# Mutating an antibody Fv against probable endopeptidase p60

The target is probable endopeptidase p60 from Clavibacter sp.: MAFAKKQVLARKPYVWGDEGPNTFDCSGLVYAAYRSAGLGWPNWDRLNSSLYFSYTKHVPLSQLEPGDLLFYSYKGTVNTIHHISIYAGNGMMWEANSKDKGLLFSNIYSVKGLMPYGGRV

The starting Fv, numbered sequentially along each chain: VH: EVQLVESGGDLVKPGGSLKLSCAASRFTIKGQVFSWVRQTPDKRLEWVATIAPSDDVLYYPDSVKGRFTISRDNAKNTLYLQMSSLRSEDTAMYYCAREKNTALQYWGQGTSVTVSS VL: DVVMTQTPLSLPVSLGDQASISCRSSQSLLDYDGQTFLHWYLQKPGQSPKVLMYKVSKRASGVSDRFSGSGSGTDFTLKISRVEAEDLGVYFCSQNLGINRTFGAGTKLELK

Folding the sequences together gives this model.
């Protein structure tokens, strides 16, 4: 969590396909944040948003804890997941949104298509 | 370099069971993504199981769901495929493979399973 | 399931020829993170499959720069600039946009 907050406060830009240290996309921020904290899986390779959904344990939104992943889809299906973020608690998330918006601390409903399950790494 | 060696393939009768092993060397399997892929006699490749970084997140196609179980023993650095209720269409060469950068980057040599009366 | 269609199924060549193998998917393999989940495997006679290319155009370790991959969306091509004997075998394209991985039927590259 602290890593993602630091990147948002430094106003680091979104770049599609990047995972830091200077630019991120949505799944790249997740990878970098967990790696920087020494968390996640041993020998973890970078994943995309759909694979993070497939490879994490699914948690109902009512049982989210800070650090859990949130997923956003066009059709409620894994293959239409278009965005991923890190739950920060209290209905808020850390995200790398788009080139125009960058890294943000946002309400979890501010992006369309929130899936009913988060992912626990 | 990474090595994967499958074993346990055999001739079994329909309805039988078989447990395949995939021994890994030169890397630790814990937290890695692995799949079993089979090659049927017509040489087509078919995915049959995936284990996620967590040992309890498992995926199967409908053709084998409920009959096959992928697992790993991290202490033995070995991946398994438990097969039950075997059918003639399960006859194939079975490969284990490690996913990296979304592709199956490392494949074993395969172990042959034949299901026949 | 995503259907992968390879053409041709058999490709007779002479050593030194250029070769081109087509793969078409029944739906786009581009995810919304900008990654395209199309991979190529080569199975030489008597061997297991081995990764050749991943994510369309990235060569696996030890793969000659005679191999190049291209394409986007649903249409993909593997090219061999100068066929050598070591290139003979069956080429499979594969996708794993979600968890359900599927493969093409294969293209056998063989001598005329």
């Amino acid at each position: 969590m602290a890593f993602a907050k630091k990147q948002v406060l430094a106003r680091k830009p979104y770049v599609w396909g990047d995972e830091g240290p200077n630019t991120f996309d949505c799944s790249g921020l997740v990878y970098a944040a967990y790696r920087s904290a020494g968390l996640g899986w041993p020998n973890w390779d970078r994943l995309n948003s759909s694979l993070y959904f497939s490879y994490t344990k699914h948690v109902p939104l009512s049982q989210l804890e800070p650090g859990d992943l949130l997923f956003y889809s066009y059709k409620g299906t894994v293959n239409t997941i278009h965005h991923i973020s890190i739950y920060a608690g209290n209905g808020m998330m850390w995200e790398a949104n788009s080139k125009d918006k960058g890294l943000l601390f946002s309400n979890i409903y501010s992006v369309k298509g929130l899936m009913p399950y988060g992912g626990r790494v | 370099e990474v090595q994967l060696v499958e074993s346990g393939g055999d001739l079994v009768k329909p309805g039988g069971s078989l447990k395949l092993s995939c021994a890994a060397s030169r890397f630790t399997i814990k937290g890695q993504v692995f799949s079993w892929v089979r090659q049927t006699p017509d040489k087509r490749l078919e995915w049959v199981a995936t284990i996620a970084p967590s040992d309890d997140v498992l995926y199967y196609p409908d053709s084998v769901k409920g009959r096959f179980t992928i697992s790993r023993d991290n202490a033995k650095n070995t991946l398994y495929l438990q097969m039950s209720s075997l059918r003639s269409e399960d006859t194939a060469m079975y490969y284990c493979a490690r996913e990296k950068n979304t592709a199956l980057q490392y494949w074993g040599q395969g172990t042959s399973v034949t299901v026949s009366s | 399931d995503v259907v992968m269609t390879q053409t041709p199924l058999s490709l007779p060549v002479s050593l030194g020829d250029q070769a081109s193998i087509s793969c078409r998917s029944s739906q786009s393999l581009l995810d919304y993170d900008g990654q395209t989940f199309l991979h190529w495997y080569l199975q030489k006679p008597g061997q297991s499959p081995k990764v050749l290319m991943y994510k369309v155009s990235k060569r696996a370790s030890g793969v000659s720069d005679r191999f190049s991959g291209s394409g986007s969306g649903t249409d993909f091509t593997l090219k061999i600039s100068r066929v050598e004997a070591e290139d003979l075998g069956v080429y499979f394209c594969s996708q794993n946009l979600g968890i359900n991985r599927t493969f093409g039927a294969g293209t056998k590259l063989e001598l005329k």

All structures, and all verdicts on whether binding rises, falls or holds, are computed rather than measured.

## Step 1: H:V57P

H:Val57 in CDR-H2 only grazes target residues Ser54 through Lys57 (H: and L: mark the binder's heavy and light chains; target residues have no prefix). Proline here is predicted to improve binding, and this design becomes the parent.

H:Pro57 also stays at the fringe. H:Asp56 loses its salt bridge to Lys57, while packing appears between H:Glu99 and Tyr55, L:Asp33 and Ser49, and L:Phe37 and Leu47. Proline's own contacts don't explain the gain, though its restricted backbone may settle the loop.

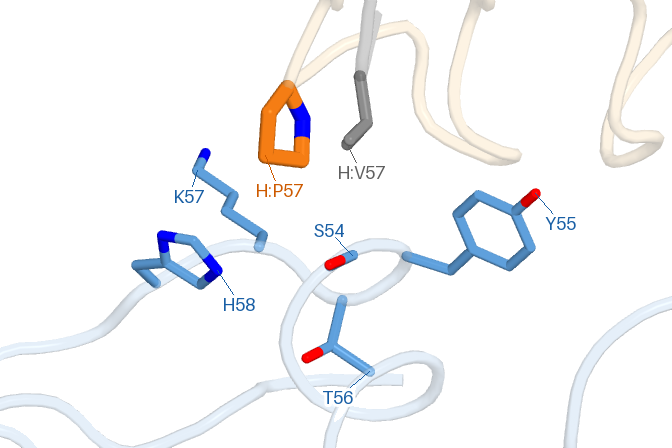
H:V57P, with the old side chain gray, the new one orange and target residues Ser54 through His58 blue. Throughout, dashed lines are the polar contacts of just the one model drawn; the text counts only contacts that most of the models share.

## Step 2: H:P57Y

The new proline, lightly touching Ser54, Thr56 and His58, becomes tyrosine. Predicted binding is about the same, so proline stays.

H:Tyr57 lies against Thr56, Lys57 and His58 and hydrogen-bonds to the His58 backbone. These contacts may only compensate for the rigidity given up.

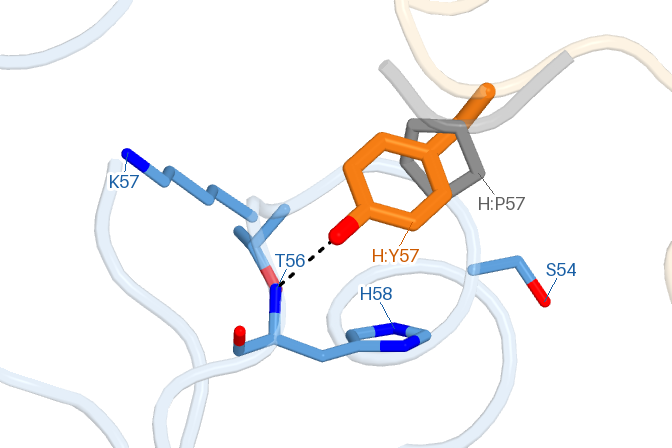
H:P57Y beside Ser54, Thr56, Lys57 and His58.

## Step 3: L:Q35W

L:Gln35 in CDR-L1 makes glancing contact with Gly17 and Arg46. Tryptophan is expected to neither help nor hurt, and is not kept.

The indole reaches Leu47, Asn48 and Leu51, and hydrogen bonds form elsewhere, but its loop neighbors lose contacts with Trp16 and Asn48. Gains and losses plausibly cancel.

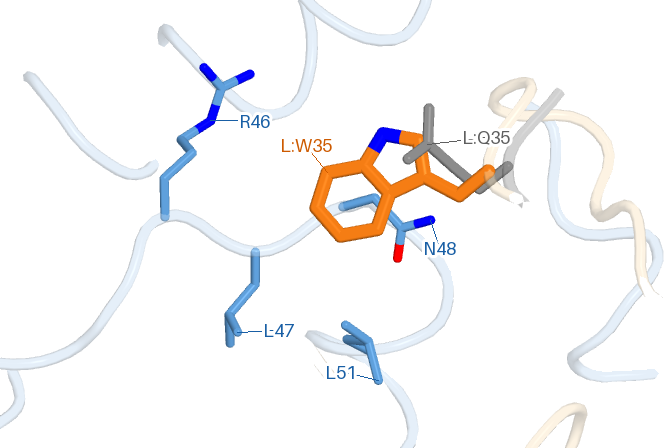
L:Q35W near Arg46, Leu47, Asn48 and Leu51, with the old binder overlaid on the new pose.

## Step 4: H:G31F

H:Gly31 in CDR-H1 skims Trp41 and Pro42. Substituting phenylalanine leaves predicted binding essentially unchanged, and the parent stands.

The ring rests on both residues, so covering this hydrophobic patch more fully seems to offer little.

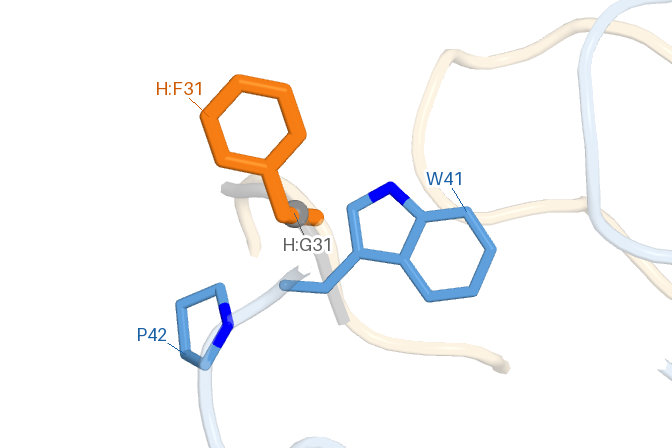
H:G31F next to Trp41 and Pro42.

## Step 5: L:L97R

L:Leu97 in CDR-L3, just within reach of Asn48, becomes arginine. The mutation is predicted to improve binding and is carried forward.

L:Arg97 hydrogen-bonds to Asn48 through its backbone. That bond needs no particular side chain, so the contacts leave arginine's advantage unexplained.

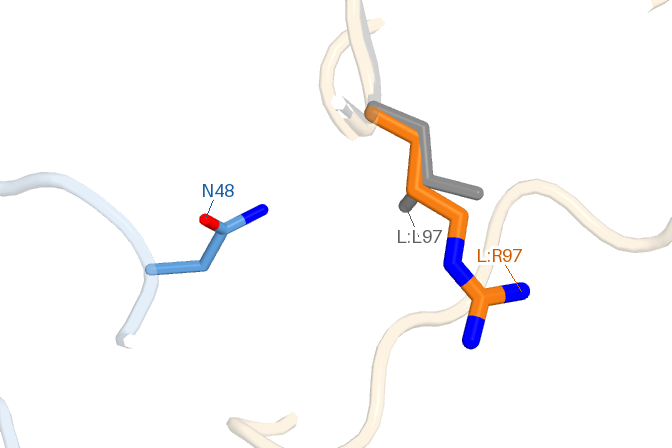
L:L97R beside Asn48.

## Step 6: H:T50L/H:A52Y/L:D31H/L:N96I

In CDR-H2, H:Thr50 brushes Tyr55 and H:Ala52 sits against it. L:Asp31 in CDR-L1 packs against and hydrogen-bonds to Asn48, and L:Asn96 in CDR-L3 grazes Leu51. Together, the mutations are expected to hurt binding and are dropped.

H:Leu50 has no steady contact, H:Tyr52 covers Ser54 and Tyr55, and L:Ile96 meets Leu51. L:His31 trades the Asn48 hydrogen bond for bonds to Ser50 and the Ile81 backbone. Meanwhile, H:Pro53 leaves Tyr55 and H:Tyr59 leaves Ser54. The bulky new tyrosine may displace them, but no mutation can be singled out.

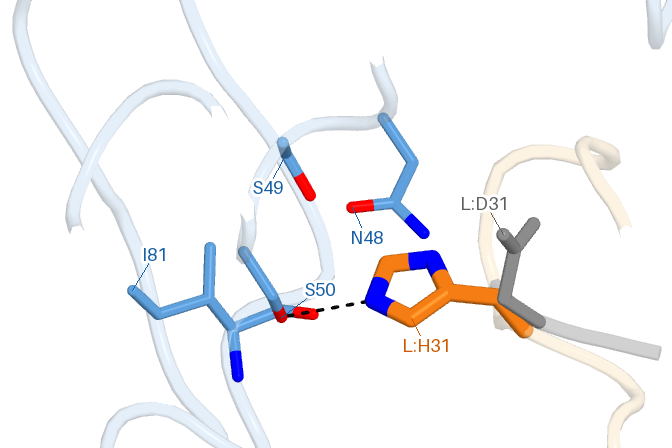
L:D31H among Asn48, Ser49, Ser50 and Ile81.

## Step 7: H:Q32R/L:G34K/L:Q35L/L:F37M

H:Gln32 in CDR-H1 lightly touches Pro42 and Asn43. In CDR-L1, L:Gly34 skims Trp16, L:Gln35 leans on Arg46, and L:Phe37 covers Leu47, Asn48 and Leu51. This set is predicted to improve binding and gives the new parent.

H:Arg32 packs against Pro42 and hydrogen-bonds to Asn43, which also gains a bond from H:Arg98. L:Lys34 lies on Trp16 as L:Leu30 and L:Tyr32 lose contacts there. L:Leu35 meets Asn48, and L:Met37 keeps the phenylalanine's partners. Long, flexible side chains may suit these target loops, though the credit belongs to the group.

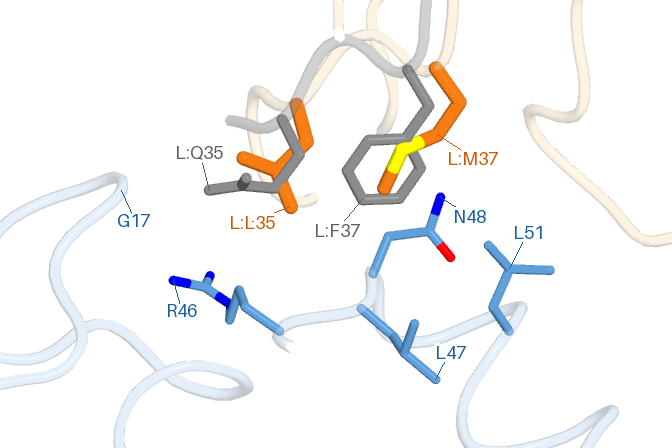
L:F37M and L:Q35L near Arg46, Leu47, Asn48 and Leu51.

## Step 8: H:G31W/H:D56T/L:D31S/L:D33T

H:Gly31 grazes Trp41 and Pro42, as H:Asp56 does Thr56 and Lys57. The CDR-L1 aspartates are more engaged: L:Asp31 hydrogen-bonds to Asn48, and L:Asp33 to Ser27 and both the side chain and backbone of Ser49. The combination is predicted to impair binding severely and is discarded.

H:Trp31 covers Trp41 and Pro42, while H:Thr56 finds no steady partner. L:Ser31 merely touches Asn48, L:Thr33 shifts to Asp25, and H:Tyr59 releases Ser54. Losing the aspartates' hydrogen bonds is a likely cause, since a hydroxyl is a poor substitute for a carboxylate, but this step does not isolate it.

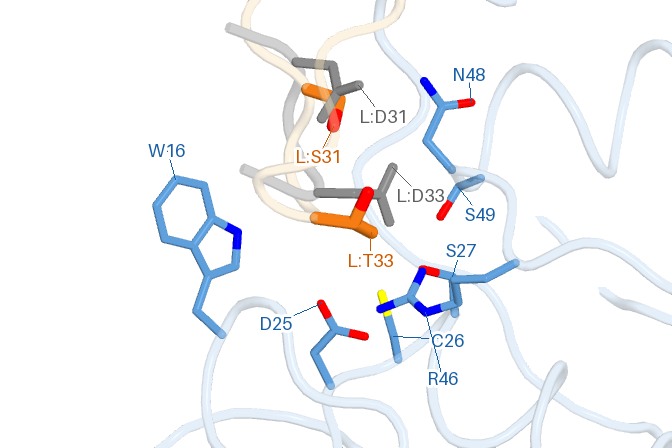
L:D33T and L:D31S near Asp25, Ser27, Asn48 and Ser49.

## Step 9: L:D33K

L:Asp33, the partner of Ser27 and Ser49, now changes alone, to lysine. This is expected to hurt binding, so aspartate stays.

L:Lys33 only brushes Trp16 and Gly17. Its charged amine cannot accept hydrogen bonds, which supports the idea that the serines want a compact acceptor.

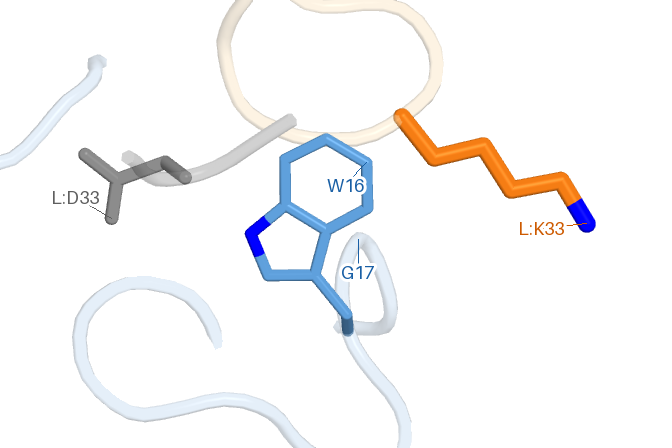
L:D33K near Trp16 and Gly17, with the old binder overlaid on the new pose.

## Step 10: L:Y32F

L:Tyr32 in CDR-L1 nestles against Tyr74, Thr80 and His82. Removing its hydroxyl makes little predicted difference to binding, and the parent is retained.

L:Phe32 keeps the same partners, suggesting that the ring does the work.

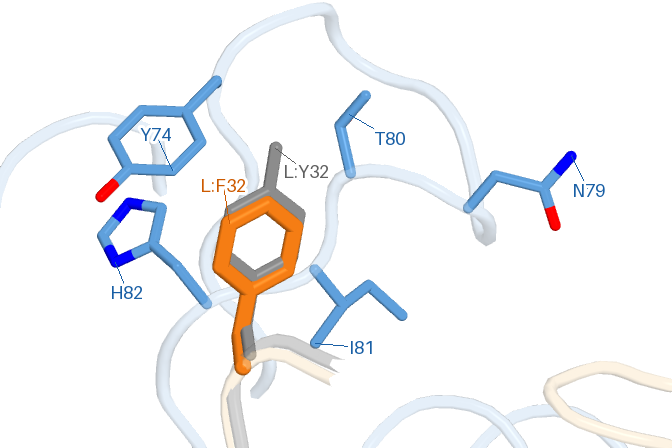
L:Y32F against Tyr74, Thr80 and His82.

## Step 11: H:D55S/H:E99Q/L:K34G/L:R97L

H:Asp55 in CDR-H2 has no stable contact, while H:Glu99 in CDR-H3 packs against and hydrogen-bonds to Tyr55. The light-chain mutations revert L:Lys34, on Trp16, and L:Arg97, bonded to Asn48. The set is predicted to impair binding and is not adopted.

H:Ser55 remains unengaged and H:Gln99 preserves the Tyr55 contacts. L:Leu97 keeps the backbone bond, so that bond does not require arginine. L:Gly34 largely lets go of Trp16, although its neighbors regain contact. Lost lysine packing or altered charges could be responsible; the contacts don't settle it.

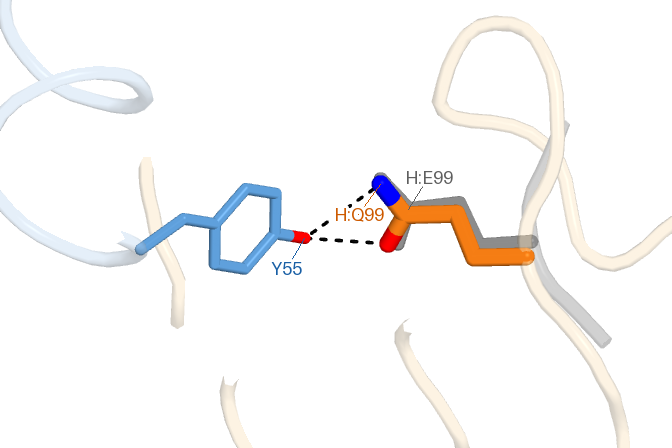
H:E99Q beside Tyr55.

## Step 12: H:P53I/H:D56F/H:Y59N/H:E99S

In CDR-H2, H:Pro53 spans Trp41 and Tyr55, H:Asp56 skims Thr56 and Lys57, and H:Tyr59 rests on Ser54 and bonds to its backbone. H:Glu99 holds Tyr55. Replacing all four is expected to hurt binding badly, so the parent stays.

H:Phe56 gains packing with Lys57, but H:Ile53 retains only Trp41, H:Asn59 keeps only the hydrogen bond, and H:Ser99 loses Tyr55. The bond from H:Arg98 to Asn43 also disappears. A looser grip on Ser54 and Tyr55 probably contributes, even though H:Pro57 now reaches the latter.

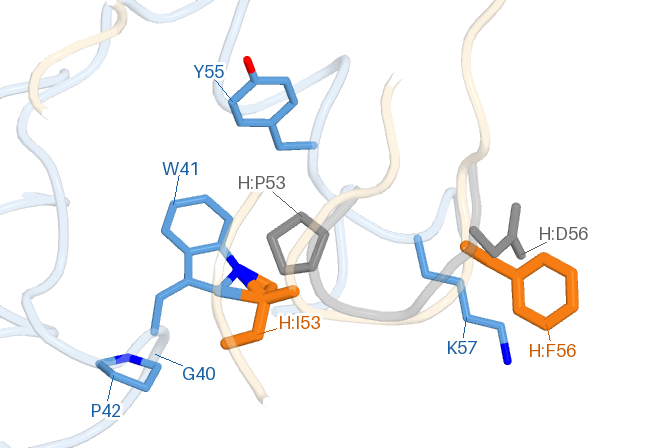
H:P53I and H:D56F near Trp41, Pro42, Tyr55 and Lys57.

## Step 13: L:L35S

L:Leu35, lying against Asn48, becomes serine. This single mutation is predicted to impair binding sharply, and leucine is kept.

L:Ser35 gains a hydrogen bond to Asn48, but L:Asp33 loses packing with Ser49, L:Met37 leaves Leu47, and H:Arg98 loses its Asn43 bond. Since glutamine and tryptophan performed alike in an earlier parent, this position may need enough bulk to support its neighbors.

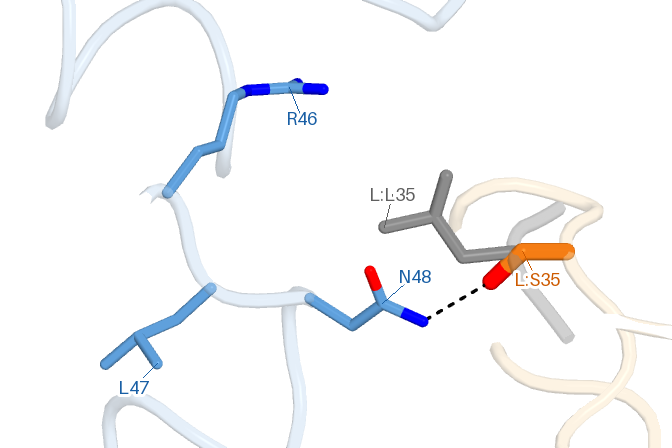
L:L35S beside Arg46, Leu47 and Asn48.

## Step 14: H:Y59F/H:R98A/H:K100V/L:Y32R

H:Tyr59 bonds to the Ser54 backbone. In CDR-H3, H:Arg98 bonds to Asn43 and H:Lys100 grazes Asn43 and Asp45. L:Tyr32 contacts Tyr74, Thr80 and His82. These mutations are expected to hurt binding and are left out.

H:Phe59 keeps its packing without the bond, H:Ala98 loses contact, and H:Val100 stays peripheral. L:Arg32 gives up Thr80 while its backbone bonds to Trp16. The lost hydrogen bonds and aromatic ring may each contribute.

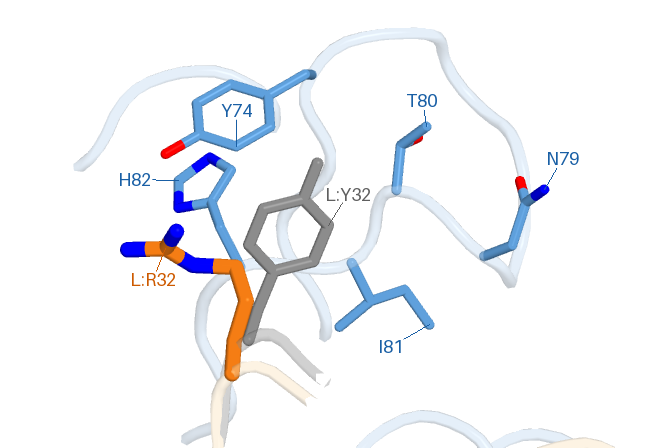
L:Y32R near Tyr74, Thr80 and His82.

## The final design

The best design is the parent from step 7, carrying H:Q32R/H:V57P/L:G34K/L:Q35L/L:F37M/L:L97R. It is predicted to bind far better than the starting Fv, with a confidently modelled interface.

Its sequence: VH: EVQLVESGGDLVKPGGSLKLSCAASRFTIKGRVFSWVRQTPDKRLEWVATIAPSDDPLYYPDSVKGRFTISRDNAKNTLYLQMSSLRSEDTAMYYCAREKNTALQYWGQGTSVTVSS VL: DVVMTQTPLSLPVSLGDQASISCRSSQSLLDYDKLTMLHWYLQKPGQSPKVLMYKVSKRASGVSDRFSGSGSGTDFTLKISRVEAEDLGVYFCSQNRGINRTFGAGTKLELK

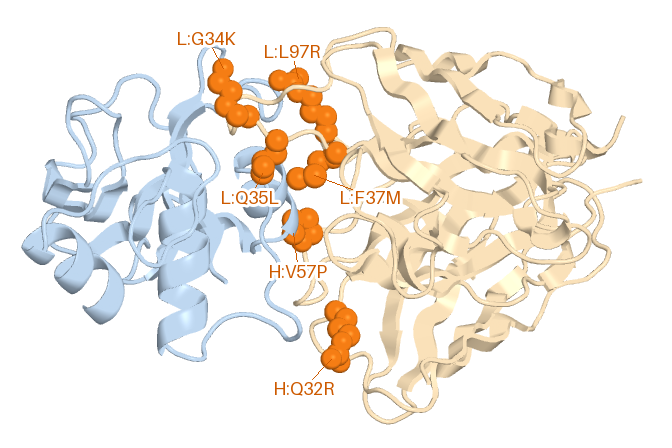
The final complex, with the target pale blue, the binder pale orange and side chains that differ from the start as orange spheres.

## What this target wants

Around Ser27, Asn48 and Ser49, the predictions favor short hydrogen-bond acceptors: L:Asp33 most clearly, and probably L:Asp31. Beside them they favor a substantial side chain such as L:Leu35, while either tyrosine or phenylalanine serves at L:32. L:Lys34 on Trp16, L:Met37 on Leu47 and Leu51, and H:Arg32 on Asn43 are supported as part of a group.

Around Ser54 and Tyr55, the favored arrangement has small H:Ala52 and H:Pro53, with H:Tyr59 and H:Glu99 supplying both packing and hydrogen bonds. That evidence, like the case for H:Arg98 at Asn43, comes from combined mutations. H:Pro57 and L:Arg97 each improve predicted binding despite little side-chain contact.

The predictions argue against reversing the charge at L:33, shrinking L:35 to serine, or stripping contacts from Ser54 and Tyr55. They also give no reward for simply adding aromatic bulk at H:31, H:57 or L:35, even when it touches more of the target.